# Fitting a nanobody to the helices of ribosomal protein L29

A helical surface that mixes hydrophobic side chains with arginine, lysine and glutamine is awkward chemistry for a binder. It has to cover the nonpolar patches without burying nearby polar groups unpaired. That is the problem at this site on 50S ribosomal protein L29 from Planctomycetota.

The target sequence, possibly just one domain: MLKDRSRIERQLTFSQQQLSVIEAKLETDGVTGKARTKNPVWRKLSAEHRQLRRRLYAVAALEKREADAAQRKADKANGVAAPVEA

The starting nanobody, 124 residues long: QVQLQESGGGLVQAGGSLRLSCAASGRTSSINLVGWFRQAPGKEREFVATVLLQYDITVYADFVKGRFTLSRDNAKNMVYLQMNSLKPEDTAVYYCGAIDPEYQYPTEEGYDYWGQGTQVTVSS

Predicted complex (target, then binder):
Amino acid sequence: MLKDRSRIERQLTFSQQQLSVIEAKLETDGVTGKARTKNPVWRKLSAEHRQLRRRLYAVAALEKREADAAQRKADKANGVAAPVEA
Amino acid sequence: QVQLQESGGGLVQAGGSLRLSCAASGRTSSINLVGWFRQAPGKEREFVATVLLQYDITVYADFVKGRFTLSRDNAKNMVYLQMNSLKPEDTAVYYCGAIDPEYQYPTEEGYDYWGQGTQVTVSS
Repeated sequence: MLKDRSRIERQLTFSQQQLSVIEAKLETDGVTGKARTKNPVWRKLSAEHRQLRRRLYAVAALEKREADAAQRKADKANGVAAPVEA
Repeated sequence: QVQLQESGGGLVQAGGSLRLSCAASGRTSSINLVGWFRQAPGKEREFVATVLLQYDITVYADFVKGRFTLSRDNAKNMVYLQMNSLKPEDTAVYYCGAIDPEYQYPTEEGYDYWGQGTQVTVSS
């Protein structure tokens, strides 16, 4: 289960720092924009960052589905009409 | 948890050289980013250099202009800052910091652990 949200968030923060370091190094070398995609370290770190973002999104989506299901179960048990949007 | 200890500071004449060391101890296997900062009296702490250990990528502050070189000894868990062509304006307390991806992200400079600092004084 992807229940260690805080661990994923810490890994994402560190992944962002690594990506920032490689991007600063490339900028010092005059490499910016699309030219960065030719650097293998940038590609690896960029891909790892995207993977962590996808994992965090998946955890959030699972949490939302579980919360919605629990709310529907509570609403059914209480006979409560569907919520009115504000 | 990680402990950092700086050493190698001292008094040196302008134009001289010093090598600072940052020794890491404790659970160091997850440390992946190490940096050097400095703080002169009455000034804010400023970035000097950092190394991304996994890829051996080093970035320096603009004021370094090739005078400092960051290196390491993996067998000893040491990171070094070789400082050449020192100027009086390099006078400061130098700190090393480290990032542990298994630790809570700190609010400033992005570093989880800090050493106590080592004084560098450059006389004219």

Numbering is sequential along each chain, with no antibody scheme applied. All structures and changes in binding described here are computed, and none has been measured.

At the start, the binder's N32 (CDR1), I99 and P101 (CDR3) surround target F14. From CDR2, T50 rests on target V21, L52 on Q18 and V21, and V59 on V21, A24 and K25. Binder Y55 lies against target V41, K44 and L45, and binder I57 against K25 and V41. Each variant is built on the best design so far, the reference, and compared with it. Replacements are always in the binder.

## CDR3 and the CDR2 residues around target V21

Here Y103L, in CDR3, is predicted to keep binding steady. Tyrosine only grazes target R10 and leucine does the same, so the ring seems to contribute little. The reference is unchanged.

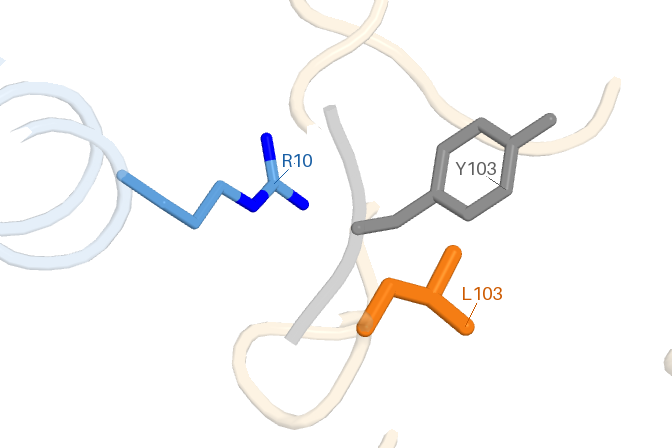
Y103L beside target R10, with the old side chain gray, the new one orange and target residues blue. Here and below, any dashes link polar atoms that lie close in one sampled model; a bond that most other predictions lack is treated as absent in the text.

L52W with P101G likely disfavors complex formation in the model. L52 had packed on target Q18 and V21, and P101 on F14, but the variant has no reliable pose. Tryptophan may be too bulky, while glycine gives up proline's surface and rigidity. Either could be responsible, and both are dropped.

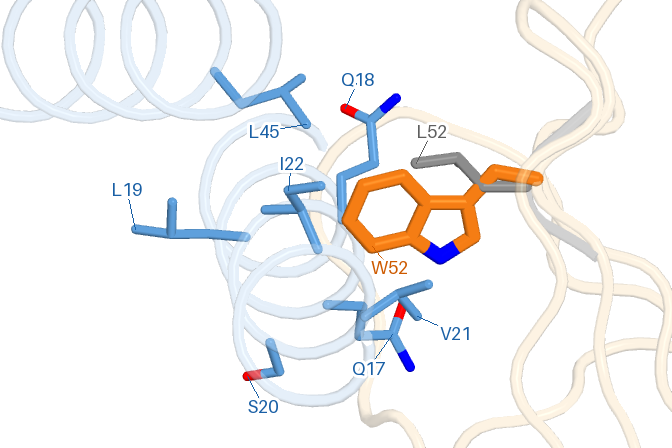
L52W laid onto the earlier pose, near target Q18, V21, I22 and L45.

With L52S and Y105N, the binder is predicted to hold the target less tightly. Its placement becomes uncertain, and the pair is discarded. Y105, in CDR3, had no steady contact, so I suspect the loss of leucine's cover over target Q18 and V21, though this variant cannot separate the two replacements.

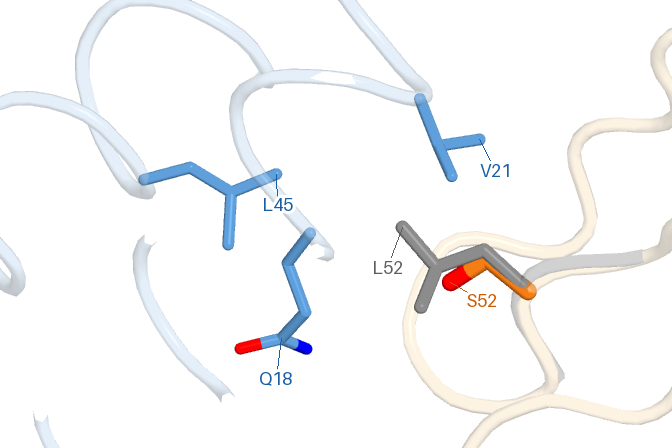
L52S laid onto the earlier pose, with target Q18, V21 and L45.

It would seem that V59S with Y105K leaves predicted affinity higher. Serine only brushes target V21 and A24, where valine packed on both and on K25, and the new lysine just reaches target R10. These faint contacts do not explain the gain, and neither replacement can claim it alone. The pair becomes the reference, in which binder I57 also meets target I22 and binder Y55 hydrogen-bonds to target K44.

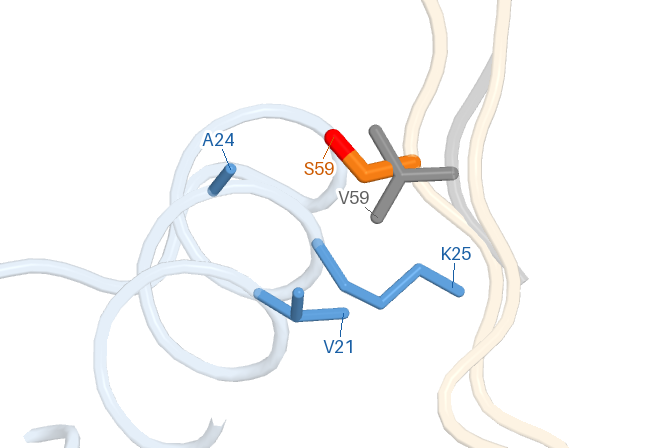
V59S opposite target V21, A24 and K25.

Here T50L with I57M lowers predicted binding. T50 had sat on target V21, and I57 among I22, K25 and V41, but no dependable pose remains. Both replacements swap a compact, beta-branched side chain for a longer one, which may crowd this area. Neither is kept.

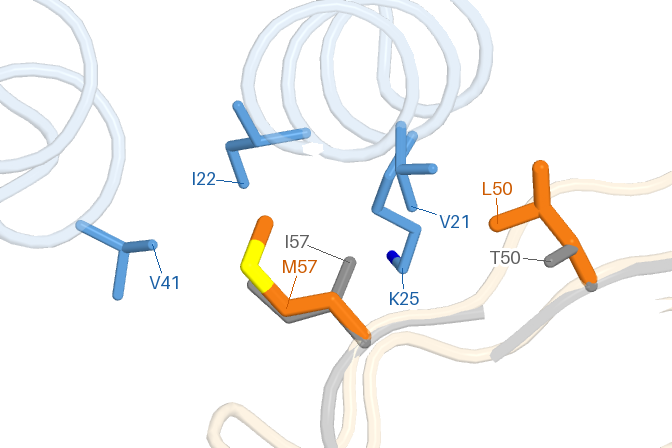
T50L and I57M laid onto the earlier pose, with target V21, I22, K25 and V41.

P106G likely leaves complex formation unaffected, according to the prediction. Neither proline nor glycine makes a lasting target contact from this CDR3 position, and the extra flexibility shows no clear cost. The reference keeps its proline.

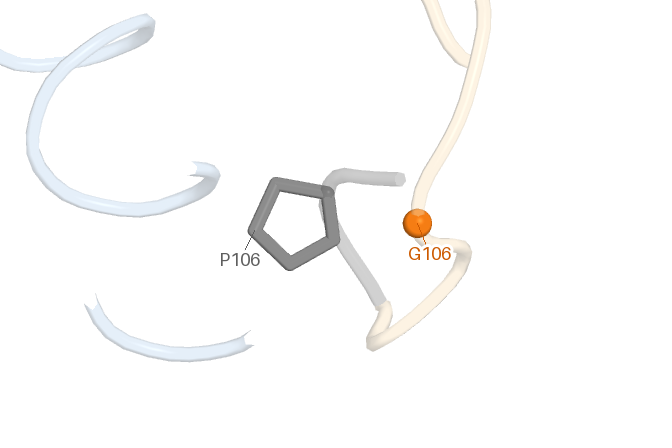
P106G, with the old binder laid onto the new pose and no target residue close enough to draw.

## CDR2 against target A24, K25 and V41

With S59Q, the modelled binder appears to bind less tightly. Serine's light touch on target V21 and A24 gives way to an unresolved pose. There may be too little room beside the helix for glutamine, so serine stays.

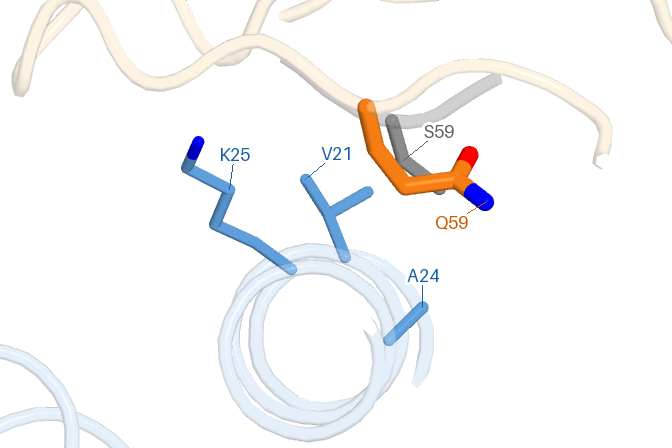
S59Q near target V21, A24 and K25.

It would seem that I57W with K105Q leaves predicted affinity far lower. I57 had packed on target I22, K25 and V41, whereas K105 barely reached R10. Without a trustworthy pose I can only infer that an indole fits poorly in isoleucine's place, and K105Q may share the blame. Both are set aside.

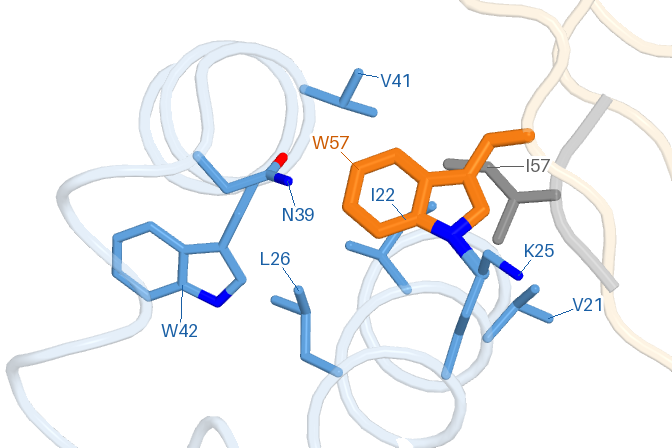
I57W among target residues including I22, K25, V41 and W42.

Here I57L with S59M sharply lowers predicted binding, and is not carried forward. The earlier contacts, from position 57 to target I22, K25 and V41 and from position 59 to V21 and A24, can no longer be assigned. Both new side chains are hydrophobic, so that property evidently is not enough.

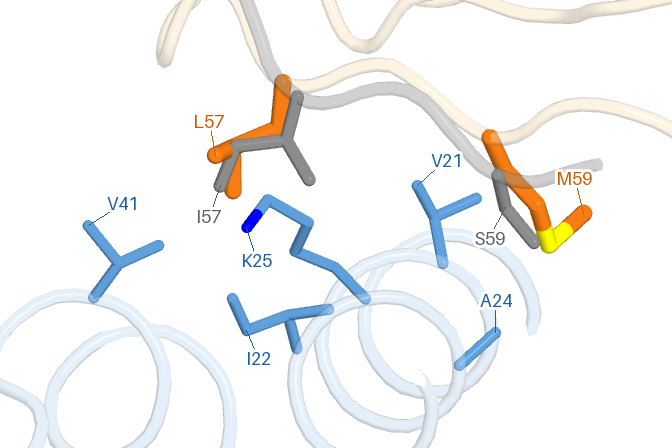
I57L and S59M facing target V21, I22, A24, K25 and V41.

Y55H with S59K likely disfavors the modelled complex strongly. The pose is lost, and the pair is dropped. Histidine offers less surface than tyrosine did to target V41, K44 and L45, and may not reproduce the hydrogen bond to K44. Lysine, meanwhile, puts a long, positive side chain near target K25, where serine had only skimmed V21 and A24.

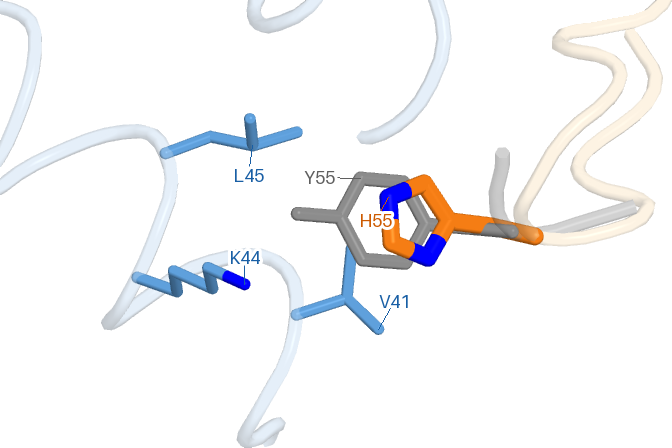
Y55H laid onto the earlier pose, with target V41, K44 and L45.

With Y55G, the binder is predicted to bind far less tightly. Glycine has no side chain to cover target V41, K44 and L45, and no convincing pose emerges. This single replacement suggests that the tyrosine is an anchor, so it stays.

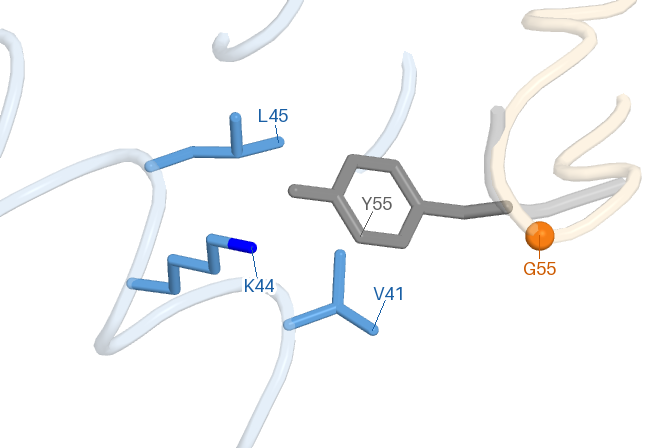
Y55G laid onto the earlier pose, opposite target V41, K44 and L45.

## Binder positions 103 and 57

It would seem that Y103L, now made alongside S59 and K105, leaves predicted affinity higher. Y103 has no steady contact in this reference, while L103 makes a backbone hydrogen bond to target R10, and binder L33 gains packing on target F14. Since the bond uses the main chain, leucine probably helps by letting the loop settle differently. The same replacement was neutral in the starting design, so context matters. This variant becomes the reference.

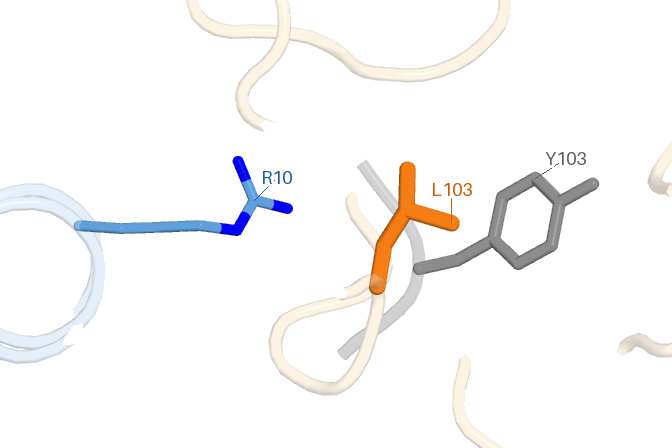
Y103L next to target R10.

Here I57L by itself greatly lowers predicted binding. Isoleucine's seat among target I22, K25 and V41 is replaced by an uncertain pose. Leucine is the same size but branches one carbon farther out, which points to a requirement for shape. It could also account for much of the loss with I57L and S59M together. Isoleucine is retained.

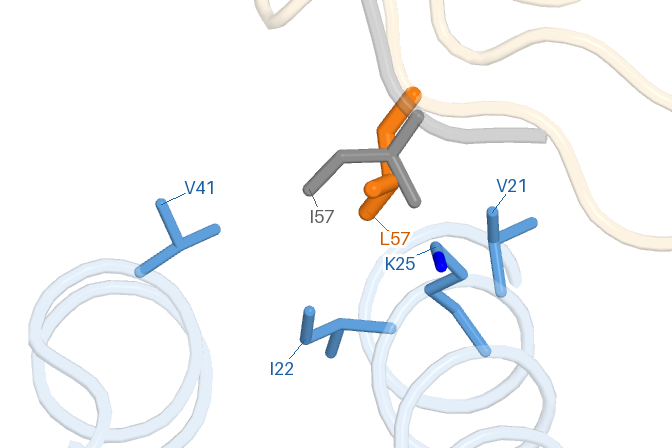
I57L with target V21, I22, K25 and V41.

## CDR1 and CDR3 around target F14

N32K likely favors complex formation by a wide margin in the prediction, and becomes the reference. Asparagine and lysine both pack on target F14, so the contacts alone do not explain the jump. Lysine could lay its methylenes along the ring or offer a cation–π interaction, but that is conjecture.

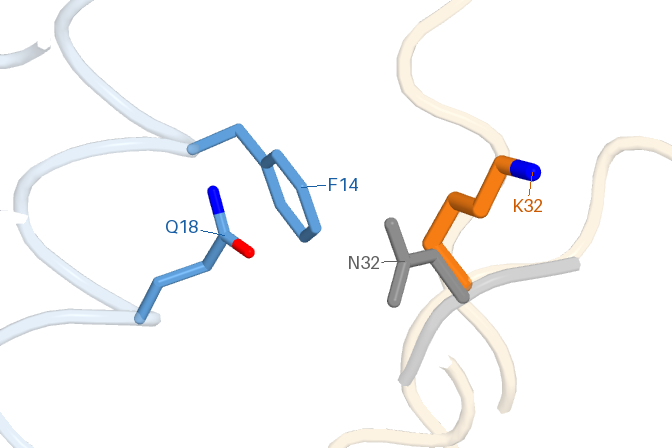
N32K beside target F14 and Q18.

With I99V, the binder is predicted to bind about as tightly. Valine still packs on target F14 despite being a carbon smaller, and binder G110 gains a backbone hydrogen bond to target Q17. That brings no net benefit, so the reference stands.

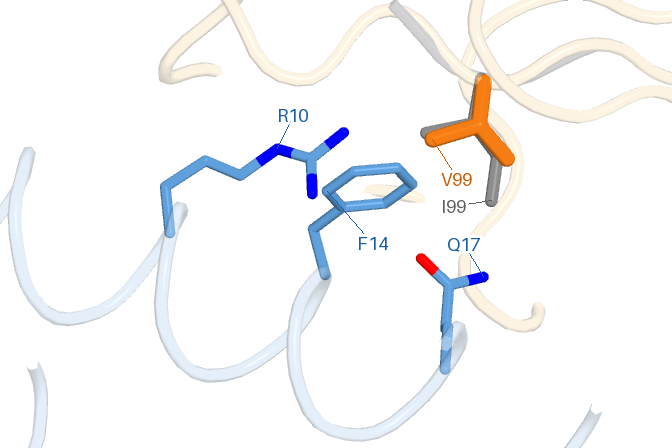
I99V near target R10, F14 and Q17.

It would seem that L33I with I99V leaves predicted affinity higher. Where L33 met only target F14, I33 also packs on Q17. V99 stays on F14, and the G110 bond to Q17 appears again. Because I99V alone was neutral, L33I seems to make the difference, though it may need valine beside it. Both enter the reference.

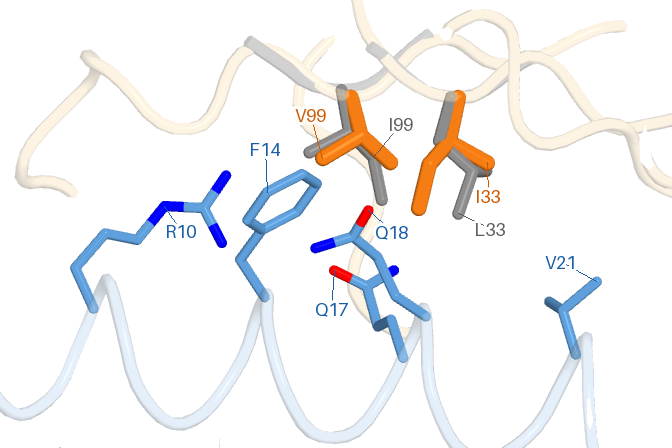
L33I and I99V with target R10, F14, Q17, Q18 and V21.

Here K32V with Q104Y lowers predicted binding steeply. V32 still packs on target F14, and Y104 on target R7 as glutamine did. The damage shows elsewhere: I33 loses target Q17, S59 loses its packing on A24, and L103 loses its backbone bond to R10. Such scattered losses suggest that the whole binder shifts, although either replacement could cause it. Neither is adopted.

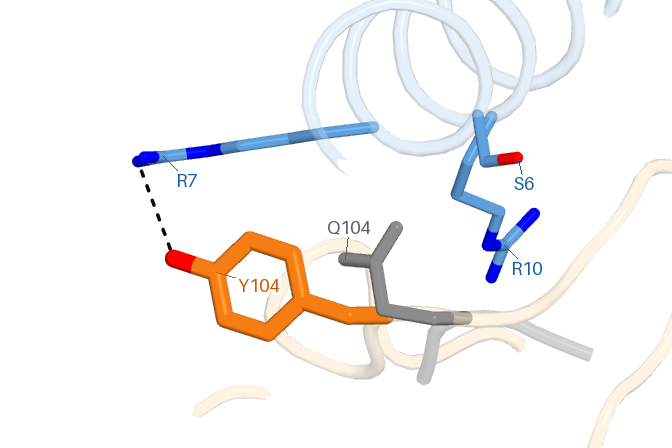
Q104Y near target S6, R7 and R10.

K32L with G110Y likely disfavors the computed complex heavily, and is also dropped. With no credible pose, neither the packing of position 32 on target F14 nor the backbone bond from position 110 to target Q17 can be confirmed. Leucine lacks lysine's charge and reach, and tyrosine adds bulk where the backbone approaches the helix, so both are plausible causes.

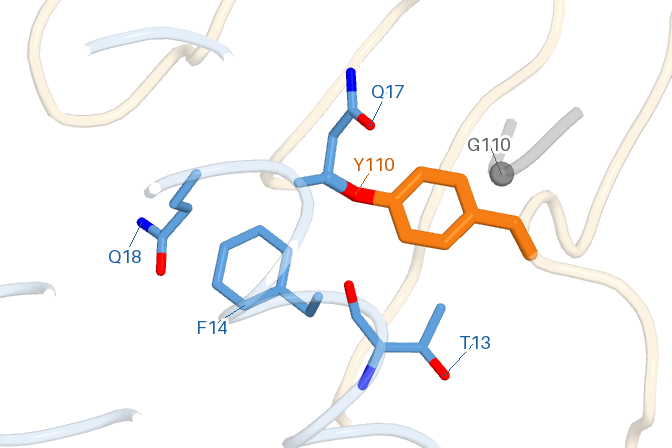
G110Y near target T13, F14, Q17 and Q18.

## The whole interface

The best design carries N32K, L33I, V59S, I99V, Y103L and Y105K. It is predicted to bind far better than the start, and its modelled interface is confident.

Its sequence: QVQLQESGGGLVQAGGSLRLSCAASGRTSSIKIVGWFRQAPGKEREFVATVLLQYDITSYADFVKGRFTLSRDNAKNMVYLQMNSLKPEDTAVYYCGAVDPELQKPTEEGYDYWGQGTQVTVSS

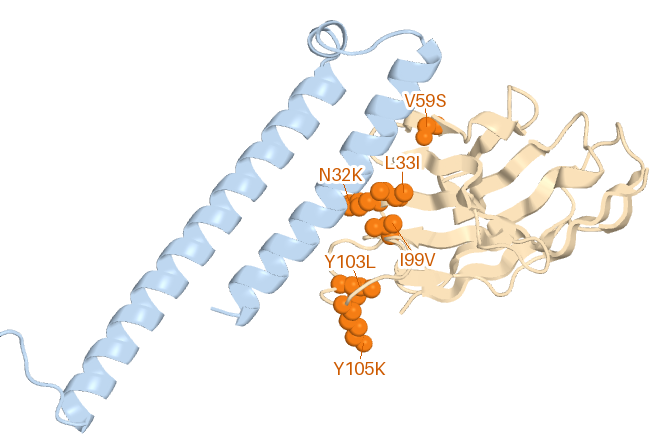
The final complex, with the target pale blue, the binder pale orange and side chains that differ from the start shown as orange spheres.

The predictions favor a binder that surrounds target F14 with lysine at 32 and compact nonpolar residues at 33, 99 and 101 (isoleucine, valine and proline). Toward the polar end of the site, they favor leucine at 103 and a CDR3 backbone close to the helix. Binder D100 and L103 make backbone hydrogen bonds to target R10, and G110 makes one to Q17. Binder D112 forms a salt bridge with R10, and Q104 rests on target R7.

In CDR2, the predictions favor tyrosine at 55 against target V41, K44 and L45, and specifically isoleucine at 57 against I22, K25 and V41. They favor a small serine at 59, which ends up packed on target A24 and K25, with T50 and L52 left covering V21.

They argue against stripping the ring from 55, reshaping 57 or lengthening 59. On weaker evidence from paired replacements, they also discourage a much larger or smaller residue at 52, valine or leucine at 32, and bulk at 50 or 110.